# Designing a minibinder for prefoldin subunit 2

The target is prefoldin subunit 2 from Plagiorchiida.

Target sequence: MSTSSKAKPLSEEEIVEGFNRLRYEQRSIASKINDLEMDQREHNMVIKVLQGVDPNRKCMRMIDNVLIERQVKDILPALQLNVQKMTECIENLTKQFEEKGWELQRYKTEHKIRIAGEKESNEPEKKDVTSSGVLVS

Starting binder: NSRIIIARVRADMSPEELAEAVVDILEELGVEVESVTIRQNPNSSRGLIKLSLVSKRGERILALILRQGDKVLIIILPEVEEQ

The predicted pose of the binder on its target:
């Protein structure tokens, strides 16, 4: 079947479920952004600690349950790379968050037009009922 | 100067469980741990965990535990006590 047809009306329950699904997806993206921002801040705190230590100082690093003796100078570039990758991921997720916001606005416009005949609503850009204060967009 | 030790650590472990895992690692390395202080960023339930450990010989050890998704990164920094 090609795309879903608007010739067959959705029940009010189906419309609400579809809207709530889109809201949930957007909140999920916001939550991922917040988690990454927190992880990034914690990585930066560790980087700051290690920058104050002799680069040749020996330490132990565990990743994937394998502990390896390293020097601080070997660990710093890896942490800095992780921070860079988090930045790229946050940027990508921010774009996805904005795209989902437009999808939500289109959904509201489509179903308002079918039911109420209203059009051209401004897009709600952020802030869901759940702890959306975690995302500062 | 690679030295490989395998340990059992999961990202879903509590800070206390992670501290026990670090103590176990240190004891395998020949460091008998007398005390552990756990500090975690109060703004994050999954954020950086700092362990301040003191060995029976008075050695001070810092462990930094980062959670990233389903992975755990642990960095153990033995403090130099000698001259």
């Amino acid at each position: 079947m090609s795309t879903s047809s608007k010739a067959k009306p959705l029940s009010e329950e189906e419309i609400v479920e579809g809207f709530n699904r889109l809201r949930y997806e957007q909140r999920s993206i916001a939550s991922k952004i917040n988690d990454l921002e927190m992880d990034q801040r914690e990585h930066n705190m560790v980087i700051k600690v290690l920058q104050g230590v002799d680069p040749n100082r020996k330490c132990m690093r565990m990743i994937d349950n394998v502990l390896i003796e390293r020097q601080v100078k070997d660990i710093l570039p890896a942490l800095q790379l992780n921070v860079q990758k988090m930045t790229e991921c946050i940027e990508n997720l921010t774009k996805q968050f904005e795209e989902k916001g437009w999808e939500l606005q289109r959904y509201k416009t489509e179903h308002k037009i079918r039911i109420a005949g209203e059009k051209e609503s401004n897009e709600p850009e952020k802030k869901d009922v759940t702890s959306s204060g975690v995302l500062v967009s | 100067n690679s030295r490989i030790i395998i340990a059992r650590v999961r990202a879903d472990m509590s800070p206390e469980e992670l501290a026990e895992a670090v103590v176990d690692i240190l004891e395998e390395l020949g460091v008998e741990v007398e005390s552990v202080t756990i500090r975690q960023n109060p703004n994050s339930s999954r954020g950086l965990i700092k362990l301040s450990l003191v060995s029976k010989r008075g050695e001070r050890i810092l462990a930094l535990i980062l959670r990233q998704g389903d992975k755990v990164l642990i960095i153990i920094l033995p403090e130099v006590e000698e001259q």

Every structure and effect on binding here is computed, not measured.

## Round 1: L64M

How does methionine fare in the binder's fourth strand?

Prediction: L64M ranks lower. Leucine rests against V46 on a target helix, whereas the variant cannot be placed reliably. The branched, less flexible side chain may fit this surface better.

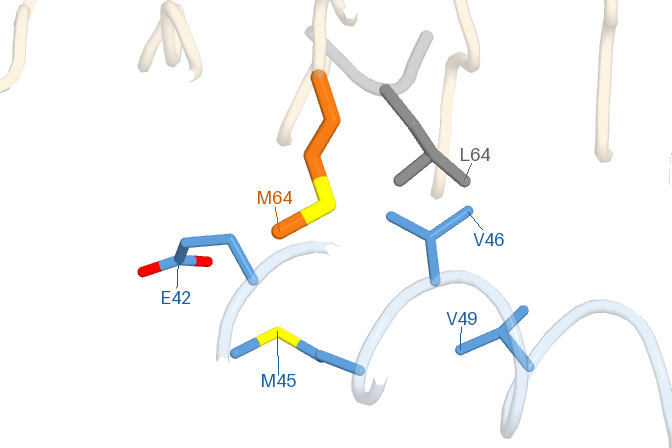
L64M near target E42, M45, V46 and V49, with the old side chain gray, the new one orange and target residues blue. Here and below, any dashes link polar atoms that lie close in one sampled model; the description keeps to bonds found in a majority of the models.

## Round 2: E79N

What follows from replacing this loop glutamate with asparagine?

Prediction: The rank holds steady. Glutamate only grazes target R57, and the backbone hydrogen bond that asparagine makes there brings no evident benefit.

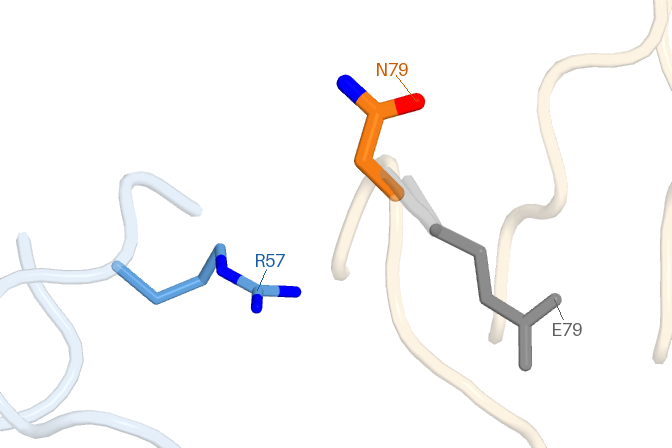
E79N beside target R57.

## Round 3: A7S

Does a hydroxyl matter at this loop position?

Prediction: Predicted affinity is about the same. Both small residues touch target M62 and make a backbone hydrogen bond with target N65, although binder I76 loses contact with target M60.

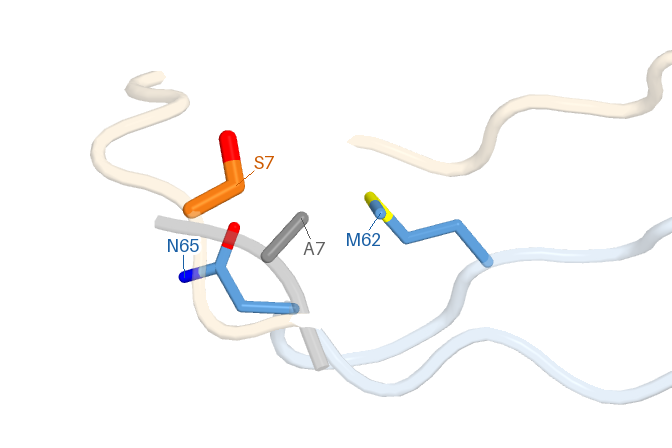
A7S with target M62 and N65.

## Round 4: L29Q and N43H

How do glutamine in the first helix and histidine in a loop fare together?

Prediction: The pair comes out behind, with an uncertain binding mode. Binder L29 lightly brushes target M60 and L67, while N43 has no lasting contact. Polar glutamine may suit those greasy neighbours poorly, but neither change is tested alone.

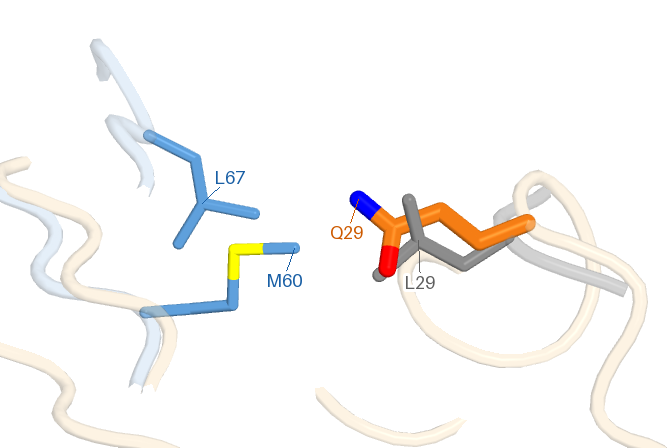
L29Q near target M60 and L67, overlaid on the earlier design's pose.

## Round 5: I5L and L73E

What happens with leucine in the first strand and glutamate in the fifth?

Prediction: Predicted affinity increases, and both changes enter the running best. Leucine keeps isoleucine's backbone pairing and packing with target L67. Binder position 73, which simply lay against target R61, now forms a salt bridge with it and touches target I63, while binder I76 loses target M60. The charge pairing is the likelier cause, though the changes arrive together.

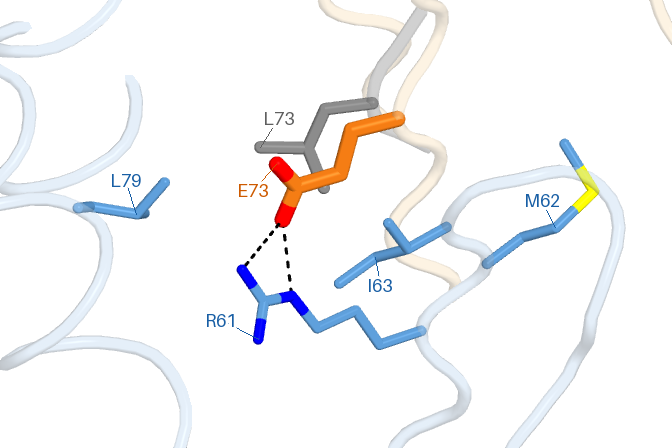
L73E with target R61, M62, I63 and L79.

## Round 6: L62R and E73L

What if the fourth strand takes an arginine while position 73 returns to leucine?

Prediction: The variant ranks far lower and has no dependable placement. Leucine cannot keep the salt bridge to target R61, and arginine puts a charge where binder L62 skimmed hydrophobic target V49. Either could contribute.

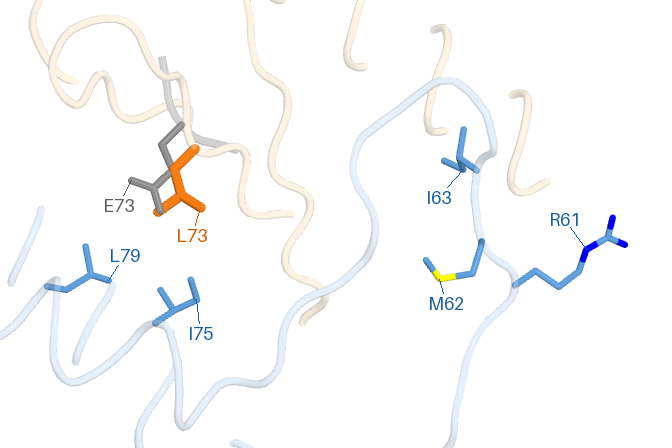
E73L with target R61, M62, I63, I75 and L79.

## Round 7: L77R

How does arginine fare in the fifth strand?

Prediction: L77R is expected to reduce affinity sharply. Leucine nestles against target C59, while the arginine variant's position on the target is uncertain. A long, charged side chain is probably hard to bury in this nonpolar patch.

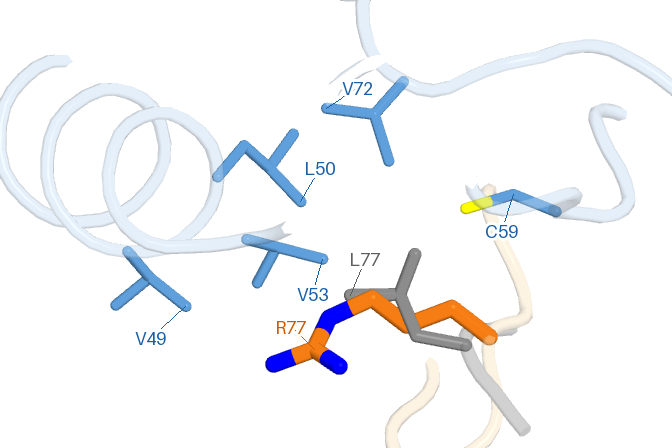
L77R among target V49, L50, V53, C59 and V72.

## Round 8: S44R

What does arginine do in place of this loop serine?

Prediction: S44R comes out far ahead and joins the running best. Serine hardly reaches target M38. Arginine lies along target M38 and E42 and forms salt bridges with D39 and E42, so its length and charge both appear to suit this acidic helix face.

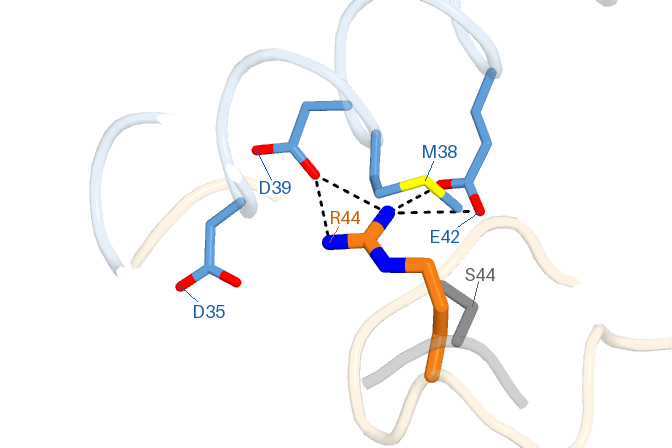
S44R with target D35, M38, D39 and E42.

## Round 9: R8D and L77I

What comes of a charge reversal in a loop plus isoleucine at position 77?

Prediction: The rank is essentially unchanged, so neither is kept. Binder residue 8 only brushes target N65 with either charge. Isoleucine preserves leucine's contacts with target L50 and C59, consistent with a need for a hydrophobic residue, and binder I25 gains contact with target M62.

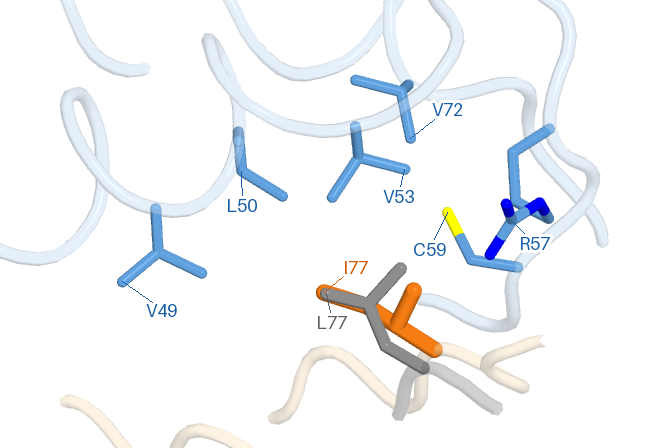
L77I among target V49, L50, V53, R57, C59 and V72.

## Round 10: L48V

How does the shorter valine fare at this loop position?

Prediction: Predicted affinity decreases steeply. Leucine touches target E42 and V46 and makes a backbone hydrogen bond with E42; valine contacts target H43 instead. Binder R44 also loses its packing with target M38 and E42 and its E42 salt bridge, while binder P78 gains contact with target R57. Leucine's reach may help seat the binder on the helix.

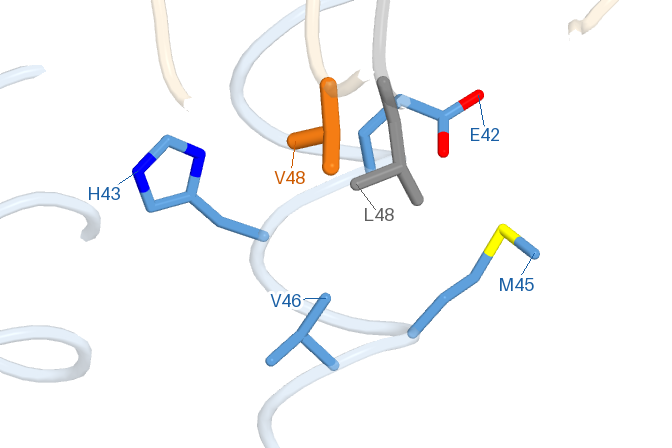
L48V with target E42, H43, M45 and V46.

## Round 11: E79G

What happens when position 79 has no side chain?

Prediction: E79G ranks higher and is carried forward. Like glutamate, glycine scarcely meets target R57, but binder V80 now settles against target V53 and R57, and binder I76 regains target M60. Since asparagine made no difference, glycine's flexibility or small size seems a better explanation than loss of charge.

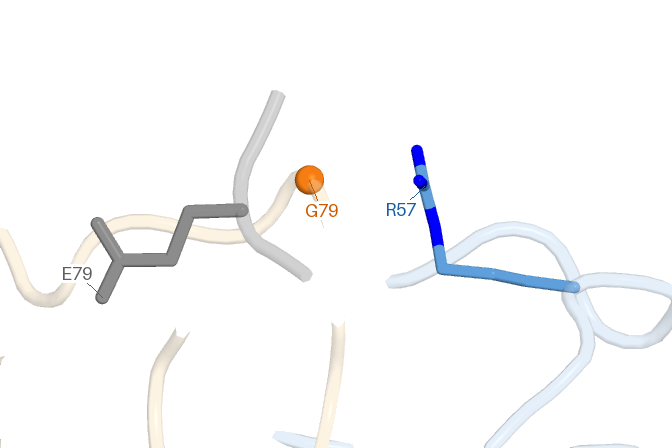
E79G beside target R57.

## Round 12: L48V

How does this change fare with G79 in place?

Prediction: It comes out behind. Valine keeps the hydrogen bond and packing with target E42 this time, but again misses target V46. Binder L66 also loses V46, and binder V72 loses target M62, although R44 gains a hydrogen bond to the backbone of target D35. Both attempts suggest that valine is too short.

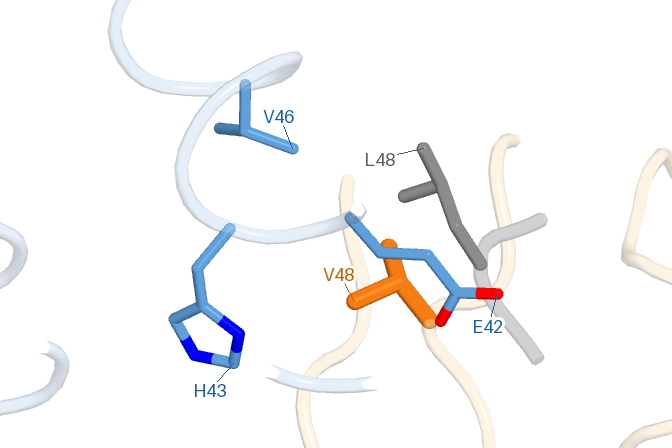
L48V with target E42, H43 and V46.

## Round 13: I4V

Does trimming this first-strand side chain matter?

Prediction: The two designs rank about level. Isoleucine makes only glancing contact with target V66, L67 and I68, and valine with the first two, so little seems to be at stake.

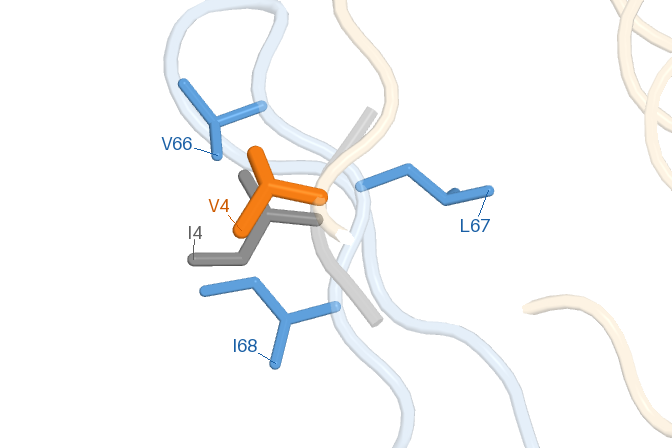
I4V near target V66, L67 and I68.

## Round 14: M13W

What does a bulky aromatic residue do in this loop?

Prediction: No clear shift in affinity is expected. Neither methionine nor tryptophan consistently reaches the target. Binder V72 loses contact with target M62, without apparent cost.

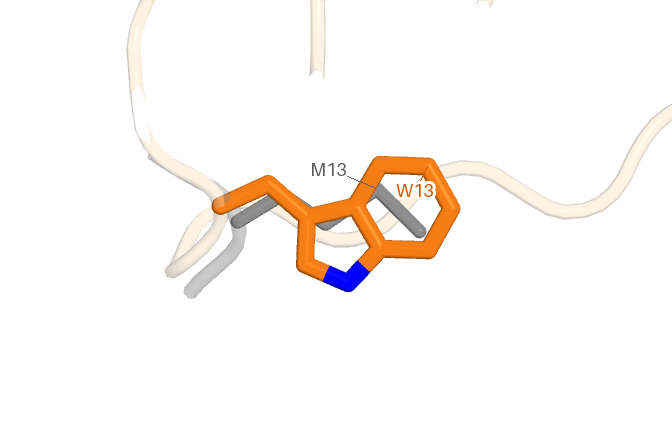
M13W, with no target residue close enough to be drawn.

## Round 15: S2E

How does a negative charge near the binder's N-terminus fare?

Prediction: Predicted affinity stays much the same. Serine grazes target E69, and glutamate forms a salt bridge with target R70. On a terminal loop, this pair may be too exposed to water to add much.

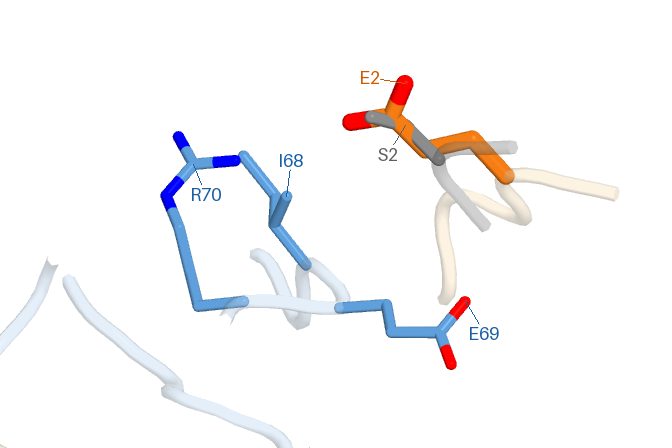
S2E with target I68, E69 and R70.

## Round 16: Q68R and L77I

What follows from arginine in the fourth strand together with isoleucine at position 77?

Prediction: The pair ranks lower. Binder Q68 skims target L36, D39 and M86, whereas arginine leans on D39 without a salt bridge. Isoleucine retains target L50 and C59. Binder G79 gains a backbone hydrogen bond with target R57, but V80 loses its packing there and R44 loses its packing with target E42. Since L77I was tolerated in round 9, Q68R is the likelier cause, perhaps by crowding R44, but it is not tested alone.

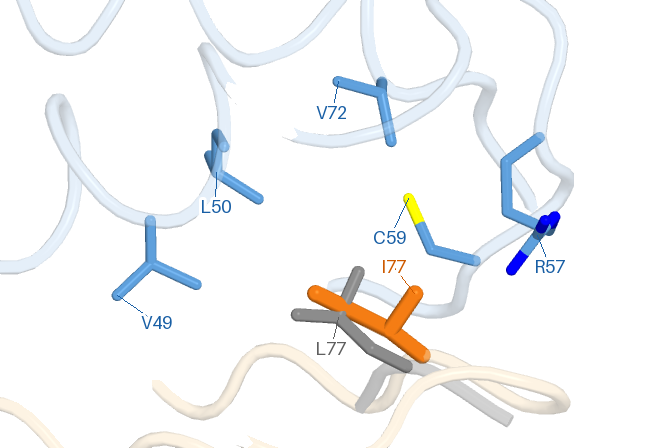
L77I with target V49, L50, R57, C59 and V72.

## Round 17: L5I

What if position 5 returns to isoleucine?

Prediction: The rank hardly moves, and leucine stays. Both residues pair with the backbone of target L67 and rest against it. This supports the inference that L73E supplied the gain in round 5.

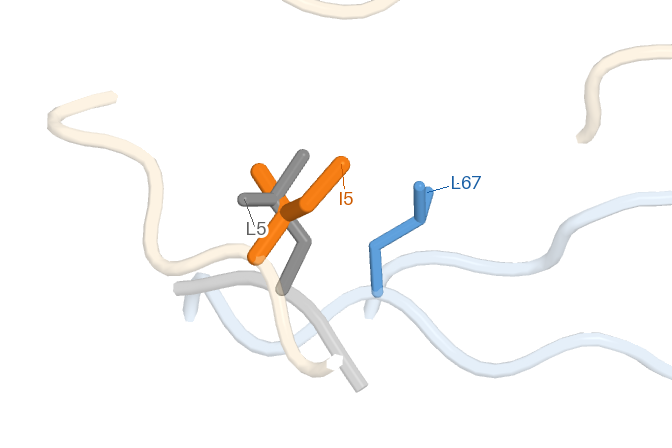
L5I beside target L67.

## The final design

The overall best, from round 11, carries I5L, S44R, L73E and E79G. It ranks far higher than the start, and its interface is predicted with confidence.

Final binder: NSRILIARVRADMSPEELAEAVVDILEELGVEVESVTIRQNPNRSRGLIKLSLVSKRGERILALILRQGDKVEIIILPGVEEQ

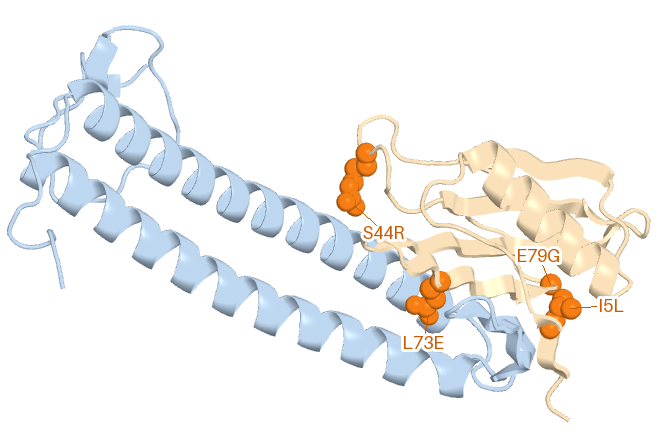
The final complex, with the target pale blue, the binder pale orange and side chains that differ from the start as orange spheres.

## What this target wants from a binder

The predictions favor backbone pairing backed by hydrophobic side chains. Binder L5 and A7 pair with target L67 and N65, while binder I74 and I76 pair with target M62 and M60. Leucine or isoleucine serves at position 5, and apparently at 77, which faces target L50 and C59. Binder leucines 48, 64 and 66 cover target V46.

Charge is favored where it meets a well-placed partner: arginine at 44 for target D39 and E42, and probably glutamate at 73 for target R61. Glycine at 79 appears to let binder V80 reach target V53 and R57.

The predictions disfavor valine at 48, methionine at 64 and arginine at 77. Arginine at 62 or 68, and the L29Q and N43H pair, are also suspect, though those changes come only in combinations. Extra polar contacts at the margins, as from E2 or N79, bring no predicted gain.